# Reading a nanobody interface with an anti-sigma factor antagonist, one step at a time

The target is the anti-sigma factor antagonist from an Armatimonadota bacterium.

Target sequence: MAEAWRVSRLQIEVKYQDNIPIIAASGECDLITSRKLKETIDNLIATGHCKIIFDFTNMTYIDSSGFRTLLDAKKKTSLKGGDIVLVSPSSPVERVYKLLHLDELIVRTDEVESAVQKLETLSCS

Starting nanobody, numbered sequentially rather than by an antibody scheme: QVQLQESGGGLVQAGGSLRLSCAASGSIDSFTFRGWYRQAPGKQREFVAISDGYETTYAGSVKGRFTISRDNAKNTVYLQMNSLEPEDTAVYYCNVFQGGFVYWGQGTQVTVSA

Predicted structure:
């Protein structure tokens, strides 16, 4: 418990393409580390972003807390006329995505370029 | 380990209603993901509804007709299905996504006759 707080197992980098934020997350996303992801998302939304790309290429583990964070992001962005896109998910992320049949809920692309193209059609309110 | 048991399926006429139940045994976090999915013959399993204890999301084809709810004291999630149509005929599955694992029930048959 206490040792988990002293060692961050999730690293987050925010990049931009065509003024759309890309959250590149690497490592393990669980109940503790997903708080960092949620704070990053909430900050982007609070500063006016309604279109967010998640680059989970290097995610080595994700649990229900991580996916809750994604679905919350989907809802918050959609309320403002935007959306999220999951790009190039790693095998652990892809496995859960397919098991839960989330293709109706979360748009998935193989490349950032495709994600940008899908999001560019949306108008934030 | 988590085990799930669906119940409440059956034969119903179009326009009718059914309420499905999914009781869970084992250690389940009150705010984990609980979902309903369905699979018609010859088709892939498809998403119906999901709840994380705070929010709910529905497939477009059932929105307004189906309602997910939960009773945490009984470790049970429900699917109220109203205005049933023949295309709702399927085996209905509940699941739990907790930690890094997805647990599935065995399914309950819903048949909607014209």
């Amino acid at each position: 418990m206490a040792e988990a707080w002293r060692v961050s197992r999730l690293q987050i980098e925010v990049k931009y393409q065509d003024n759309i934020p890309i959250i590149a997350a690497s490592g393990e996303c669980d109940l503790i580390t997903s708080r960092k992801l949620k704070e990053t998302i909430d900050n982007l939304i609070a500063t006016g972003h309604c279109k967010i790309i998640f680059d989970f290429t290097n995610m080595t583990y994700i649990d229900s807390s991580g996916f809750r964070t994604l679905l919350d992001a989907k809802k918050k962005t959609s309320l403002k006329g935007g959306d999220i896109v999951l790009v190039s998910p790693s095998s652990p992320v892809e496995r859960v995505y397919k098991l839960l049949h989330l293709d109706e809920l979360i748009v998935r692309t193989d490349e950032v370029e495709s994600a940008v193209q899908k999001l560019e059609t949306l108008s934030c309110s | 380990q988590v085990q799930l048991q669906e119940s409440g399926g059956g034969l119903v006429q179009a326009g009718g209603s059914l309420r499905l139940s999914c009781a869970a045994s084992g250690s389940i976090d009150s705010f984990t993901f609980r979902g309903w999915y369905r699979q018609a013959p010859g088709k892939q399993r498809e998403f119906v509804a999901i709840s994380d204890g705070y929010e709910t999301t529905y497939a477009g084809s059932v929105k307004g007709r189906f309602t997910i709810s939960r009773d945490n004291a009984k470790n049970t999630v429900y699917l109220q299905m109203n205005s049933l149509e023949p295309e709702d005929t399927a085996v209905y599955y509940c699941n739990v996504f907790q930690g890094g694992f997805v647990y599935w029930g065995q399914g309950t048959q819903v048949t909607v006759s014209a």

Every structure and every effect on binding here is a computational judgment about a predicted interface, not a measurement.

## CDR1 and the helix around target R68

Step 1 makes the substitution F33G in the starting nanobody, which is the first template (the best design so far). Binder F33, in CDR1, rests against target S64, F67, R68 and L71. When F33G is evaluated, the result is a looser predicted binder than the template, so it is dropped. The variant cannot be placed on the target with confidence, which leaves no new contacts to read. Removing the side chain probably leaves a largely nonpolar patch of helix uncovered.

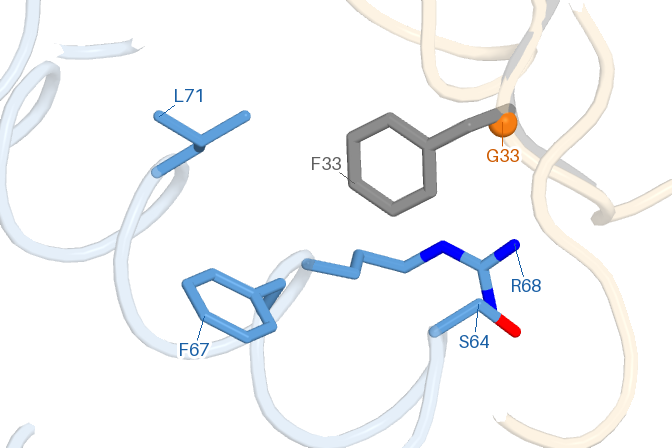
F33G laid onto the template's pose, with the old side chain in gray, the new residue in orange and target S64, F67, R68 and L71 in blue. In every panel, a dashed line is a polar contact in that particular model; some don't hold up in repeat predictions, and the text doesn't count them.

Step 2 tries F33R+I50F, replacing the same ring along with binder I50, a CDR2 residue that only grazes target L105. In this variant, predicted recognition of the target is far poorer than in the template, and again no reliable pose emerges. An arginine next to target R68 could be repelled, and a ring at position 50 could crowd the interface, but the two effects cannot be separated here.

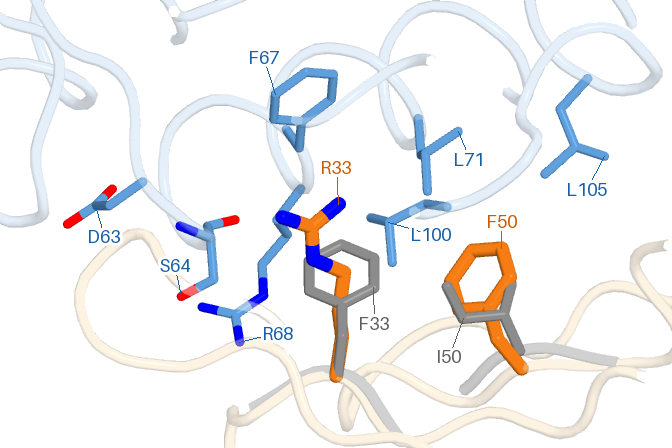
F33R+I50F laid onto the template's pose, near target S64, F67, R68, L71 and L105.

## The CDR2 flank and its neighbouring loops

Step 3 is T57F, at a CDR2 threonine that lies against target L105. The binder bearing T57F is predicted to stick better than the template, and takes its place. F57 keeps the contact with target L105 and also reaches L71 and K75, while binder Y54 settles against target R68. The ring likely helps by spanning two leucines and the hydrocarbon stem of a lysine, a surface too wide for threonine.

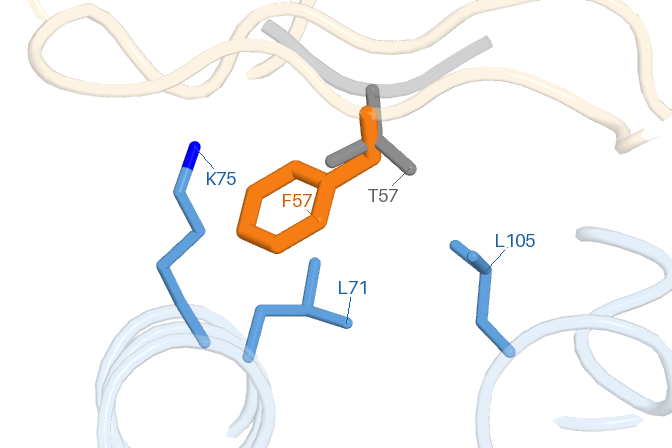
T57F with target L71, K75 and L105.

Step 4 makes N95A in CDR3, where the asparagine has only a glancing contact with target L100. The computed verdict is that N95A is strongly destabilizing for binding, so N95 stays. A95 has no stable contact with the target, and the backbone of binder F31 loses its hydrogen bond to target R68. These contacts hardly explain so large an effect. The asparagine may help shape the nanobody's own binding surface.

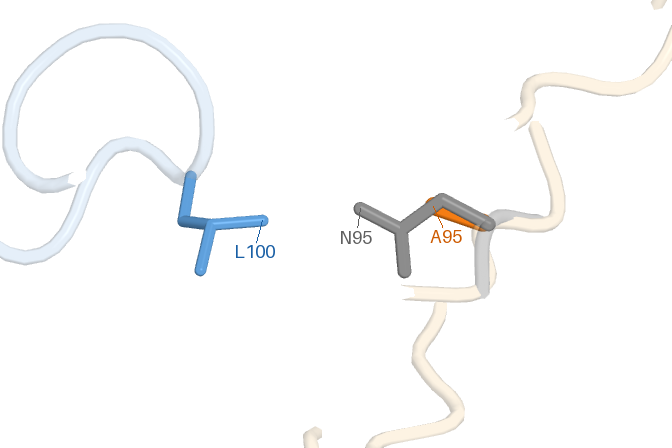
N95A with target L100.

Step 5 combines F31Q+F33S. Binder F31 hydrogen-bonds to target R68 through its backbone, and F33 covers target S64, F67, R68 and L71. The modelled complex holds together less tightly than the template's, and neither substitution is kept.

Q31 leans on target R68, but S33 finds no lasting partner. Target K75 gains a hydrogen bond from the backbone of binder T56 and loses its salt bridge to binder E55. Lost nonpolar contact at position 33 would fit step 1, although F31Q may contribute.

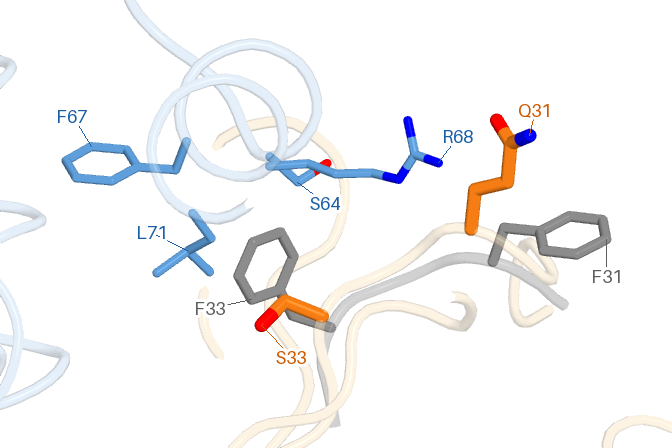
F31Q+F33S with target S64, F67, R68 and L71.

Step 6, F57W, enlarges the ring that sits on target L71, K75 and L105. Evaluating it gives a binder expected to be looser than the template, so F57 remains. W57 still meets both leucines but no longer touches target K75. The bulkier indole probably cannot lie across this surface the way a phenyl ring does.

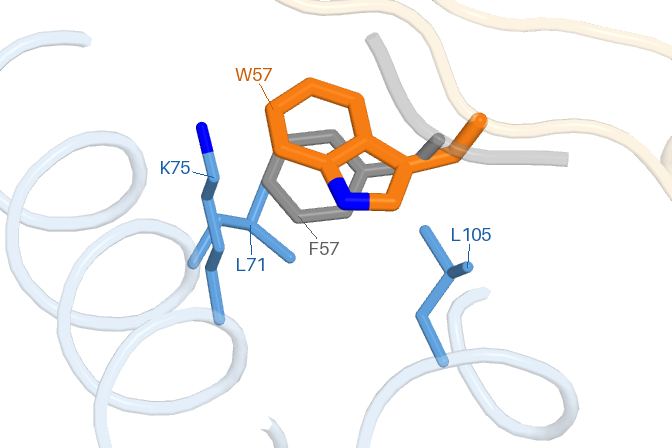
F57W with target L71, K75 and L105.

Step 7 is F57D+G99Y. Binder F57 bridges target L71, K75 and L105, while G99 in CDR3 uses its backbone to hydrogen-bond with target S64, including that residue's main chain. Predicted recognition in this variant is far poorer than in the template.

D57 retains only target L105, and Y99 merely brushes target Y61 and D63, with the S64 bonds gone. Either change could be costly, since one puts a charge on a leucine patch and the other adds bulk where the two backbones meet.

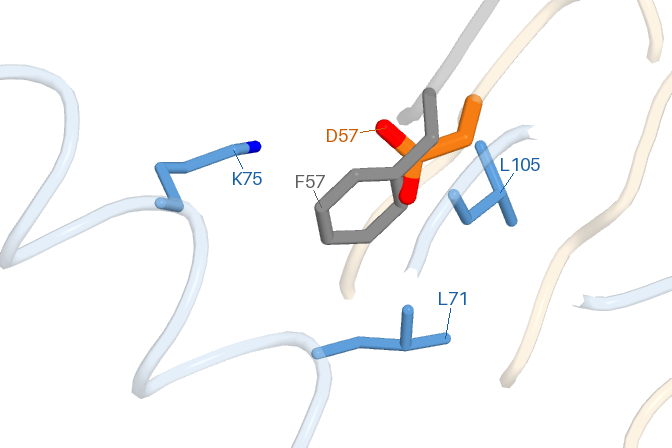
F57D with target L71, K75 and L105.

Step 8 pairs I50F+D52N in CDR2. Binder I50 lightly touches target L102 and L105, and D52 lies against target R68 and makes a backbone hydrogen bond to it. The binder carrying both is predicted to stick less well than the template, and is set aside.

F50 presses on target L71, L102 and L105, and N52 stays against target R68 without the hydrogen bond. Binder F31 also loses its bond to that arginine, and F57 comes off target K75. The new ring may gain its contacts at its neighbours' expense, or removing a negative charge beside the arginine may be the problem.

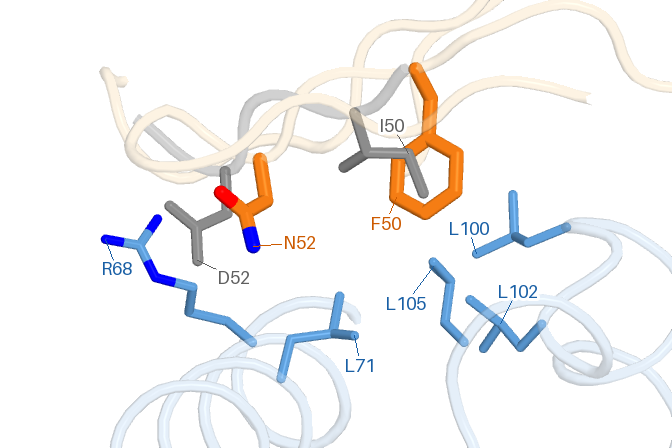
I50F+D52N with target R68, L71, L100, L102 and L105.

## The charged rim and the CDR3 contact

Step 9 makes F31D, where the binder's phenylalanine engages target R68 only through its backbone. The computed verdict is stabilizing for binding, and D31 joins F57 in the template.

D31 keeps the same backbone bond. Elsewhere, the backbone of binder G60 gains a hydrogen bond to target E104, and binder E46 is no longer close to that like charge. An acid plausibly suits the neighbourhood of target R68 better than a ring with nothing to rest on, though this model shows no salt bridge between them.

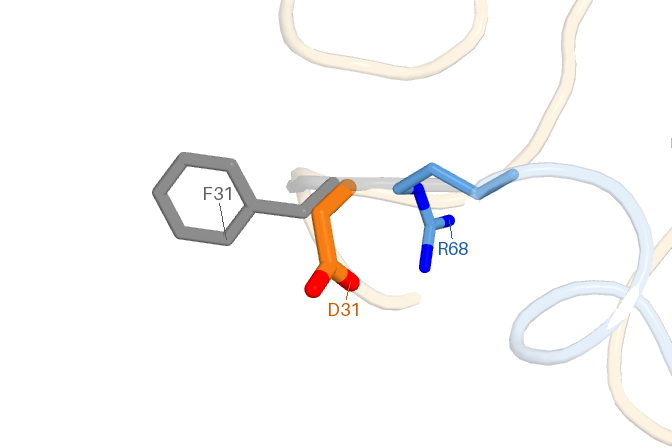
F31D with target R68.

Step 10 is F97L, at a CDR3 ring nestled among target D63, S64, F67, V96 and L100. The complex is predicted to be about as tight as the template's, so the template is unchanged.

L97 holds target S64, V96 and L100 but gives up D63 and F67. Hydrogen bonds appear from binder T32 to target S64 and from the binder G100 backbone to target R95, while those from binder G60 and G99 disappear. The gains and losses may roughly cancel.

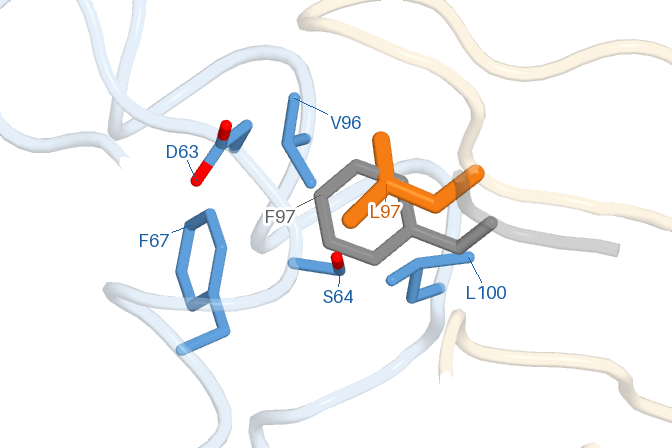
F97L with target D63, S64, F67, V96 and L100.

Step 11 introduces E55V+G100P. Binder E55 lies along target K75 and forms a salt bridge with it, and binder G100 skims target Y61, I62 and D63. On evaluation, the pair yields a tighter predicted binder than the template, and both substitutions are carried forward.

V55 still touches target K75. P100 sits against target Y61 and D63, and its backbone hydrogen-bonds to target R95. Binder D52 trades its backbone bond to target R68 for a salt bridge, Y54 leaves that arginine, and F57 extends to target K74. Proline may stiffen CDR3 in a useful shape, and valine may let CDR2 settle differently, but neither can be credited alone.

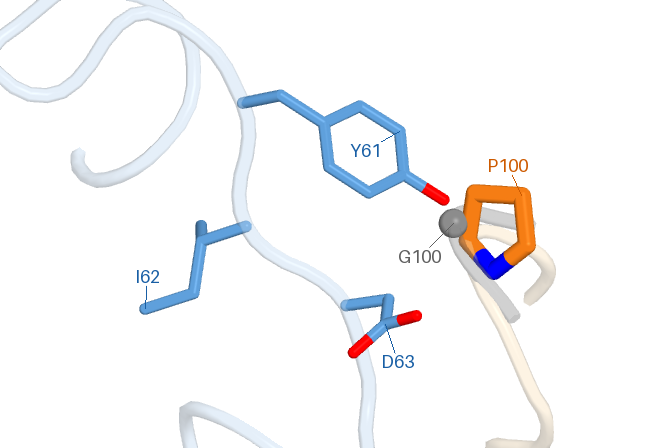
G100P with target Y61, I62 and D63.

Step 12 tries F97L on this newer template, where F97 still contacts target D63, S64, F67, V96 and L100. This time predicted recognition is poorer than in the template, and F97 is retained.

L97 touches target S64, F67 and V96 but misses D63 and L100. Binder T32, D52 and V55 pick up contacts, yet target S64 loses its contact with binder F33 and a hydrogen bond from G99, and binder P100 slips off target D63. A loop containing proline may be less able to adjust around leucine. A substitution that looks neutral in one background need not be neutral in another.

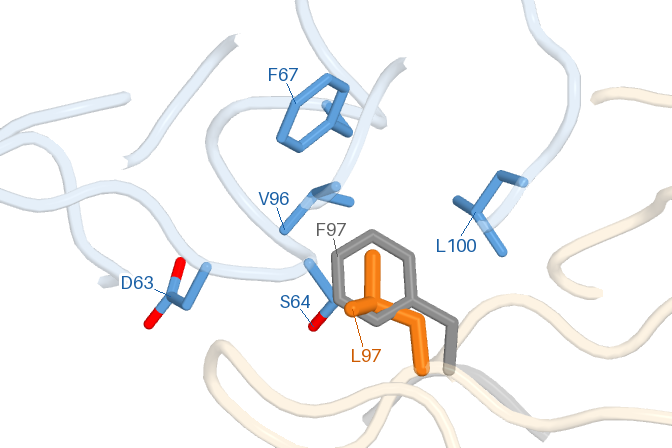
F97L with target D63, S64, F67, V96 and L100.

Step 13, F97Y, adds a hydroxyl to the same ring beside target F67, V96 and L100. The binder bearing it is expected to stick far worse than the template.

Y97 touches the same target residues as F97, so its own contacts do not explain the drop. Among the shifts elsewhere, binder G99 loses its main-chain bond with target S64, binder R45 loses its bond to target H101, and binder E46 moves near target E104. A hydroxyl is costly to bury without a partner, and accommodating it may displace the rest of the interface.

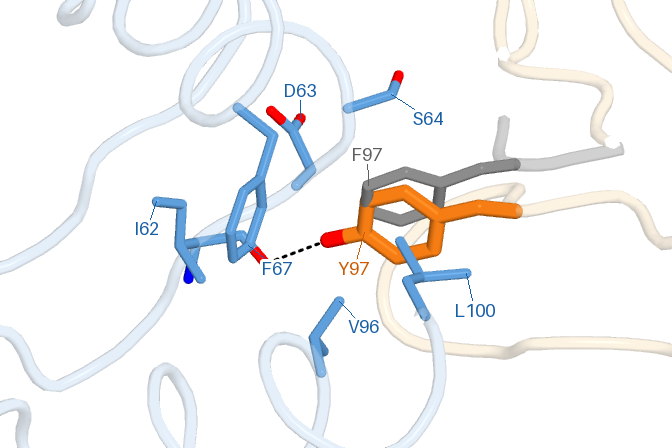
F97Y with target I62, D63, S64, F67, V96 and L100.

## Contacts along the helix from target S64 to K75

Step 14 is D31S+N95E. Binder D31 has its backbone bond to target R68, and N95 just reaches target L100. The computed verdict on the pair is destabilizing for binding, and the template stands.

S31 makes only faint contact with target R68, which binder D52 now lies against, and E95 presses on target L100. Removing an acid near an arginine and adding one against a leucine are both plausible costs.

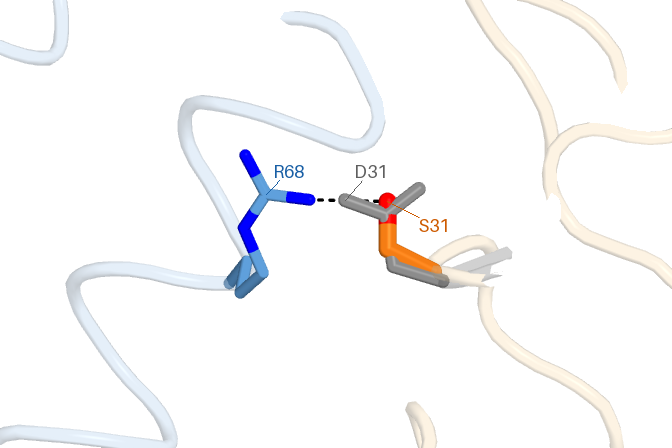
D31S with target R68.

Step 15 makes I50V+F57Y. Binder I50 is at the fringe of target L105, while F57 covers target L71, K74, K75 and L105. The modelled complex is much less tight than the template's, so both are discarded.

V50 remains marginal. Y57 hydrogen-bonds to the backbone of target L71 and K75 but no longer rests on K75. Binder P100 leaves target D63, and binder E46 approaches target E104. The new hydrogen bonds may not repay the cost of stripping water from the hydroxyl, or the shorter residue at position 50 may support CDR2 less well.

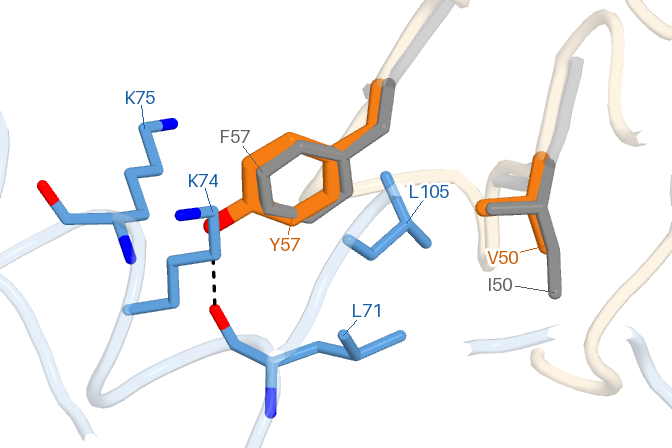
I50V+F57Y with target L71, K74, K75 and L105.

Step 16 tests D31N+I50S, changing the aspartate whose backbone bonds to target R68 and the isoleucine that grazes target L105. The result is a far looser predicted binder than the template.

N31 scarcely reaches target R68, and S50 makes no consistent contact. Binder F57 loses target K75, and binder P100 loses target D63. The missing charge may matter, and I50 may brace its neighbours more than its slight target contact suggests, but this pair cannot tell those apart.

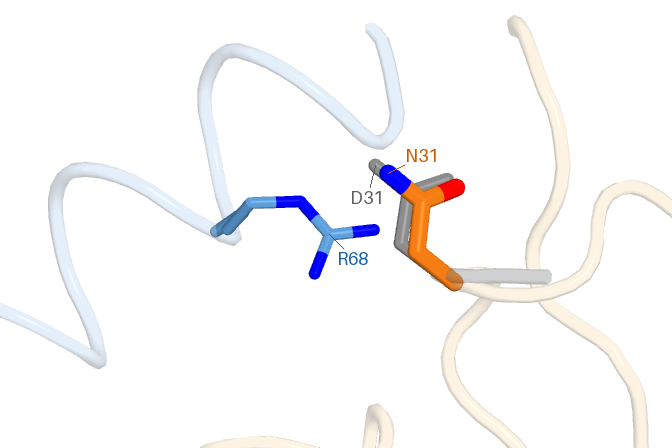
D31N with target R68.

Step 17 is G99S alone, at the glycine whose backbone hydrogen-bonds with target S64. Predicted recognition in the variant is much poorer than in the template, so glycine stays.

S99 hydrogen-bonds to target Y61 and touches D63, but the S64 bonds vanish, and binder P100 comes away from both target Y61 and D63. Serine and tyrosine have now each appeared here without those bonds, which suggests that the close backbone approach needs glycine's small size or its conformational freedom.

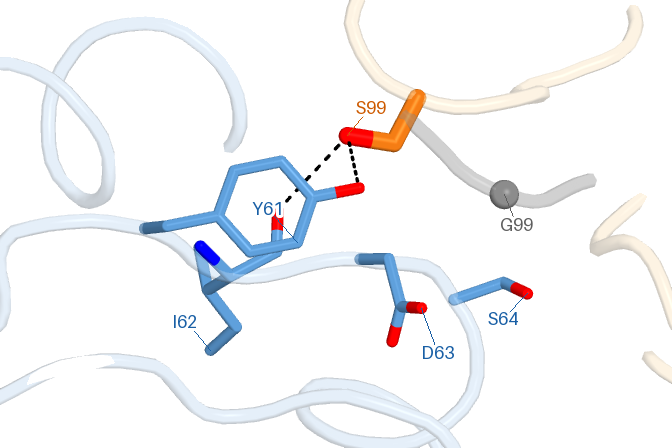
G99S with target Y61, I62, D63 and S64.

## The CDR1 loop

Step 18 makes F33V, replacing the ring that lies on target S64, F67, R68 and L71. The binder bearing F33V is predicted to stick better than the template, and becomes the new one.

V33 touches only target F67 and R68. Binder D31 now lies against target R68 and binder R45 against target H101, although binder F47 loses target L105, P100 loses target D63, and E46 sits near target E104. Given the glycine, serine and arginine variants, position 33 seems to need a nonpolar side chain, and a compact one may let its neighbours draw closer.

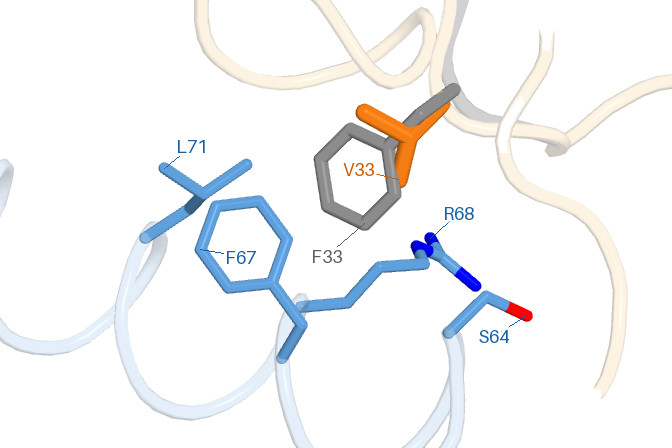
F33V with target S64, F67, R68 and L71.

Step 19 combines D29S+S30I, at two CDR1 residues with no sustained target contact. The computed verdict is roughly neutral for binding, and the template is kept. Neither new residue engages the target. Binder Y54 gains contact with target R68, while binder D31 loses the salt bridge it makes to that arginine in the template. Positions 29 and 30 probably lie too far out to matter much.

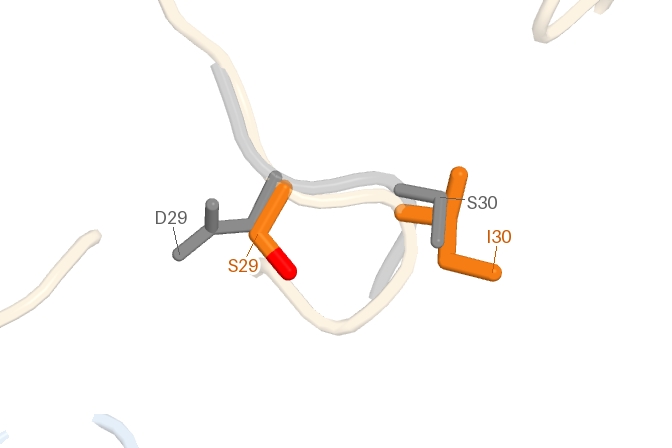
D29S+S30I, with no target residue near enough to be drawn.

## The whole interface

The best design overall is the step 18 template, F31D+F33V+E55V+T57F+G100P. It is predicted to bind far better than the starting nanobody, and its interface is modelled with confidence.

Final sequence: QVQLQESGGGLVQAGGSLRLSCAASGSIDSDTVRGWYRQAPGKQREFVAISDGYVTFYAGSVKGRFTISRDNAKNTVYLQMNSLEPEDTAVYYCNVFQGPFVYWGQGTQVTVSA

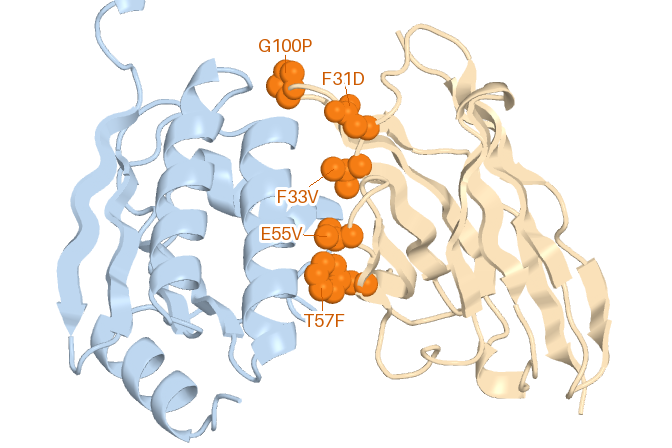
The final complex, with the target in pale blue, the binder in pale orange and the side chains that differ from the start as orange spheres.

The predictions favor nonpolar side chains of the right size at the centre of this interface. Binder F97 covers target F67, V96 and L100, and binder F57 spans target L71, K74, K75 and L105. A compact valine at position 33 suits target F67 and R68. Around that core, they favor acids at binder positions 31 and 52 to pair with target R68, and glycine at 99 to bring the backbone up to target S64. Binder V55 and P100 are favored as a pair.

Other binder contacts are present but never varied: Y37 on target L100 and H101, R45 on target H101, F47 and G60 on target E104, and V102 on target L99 and L100.

The predictions argue against tyrosine at binder position 97, tryptophan at 57, a side chain at 99, and glycine at 33. Polar residues at 33 or 57 and replacements for I50 also look unfavorable, though that evidence comes only from paired substitutions. They also favor keeping binder N95, even though it hardly touches the target.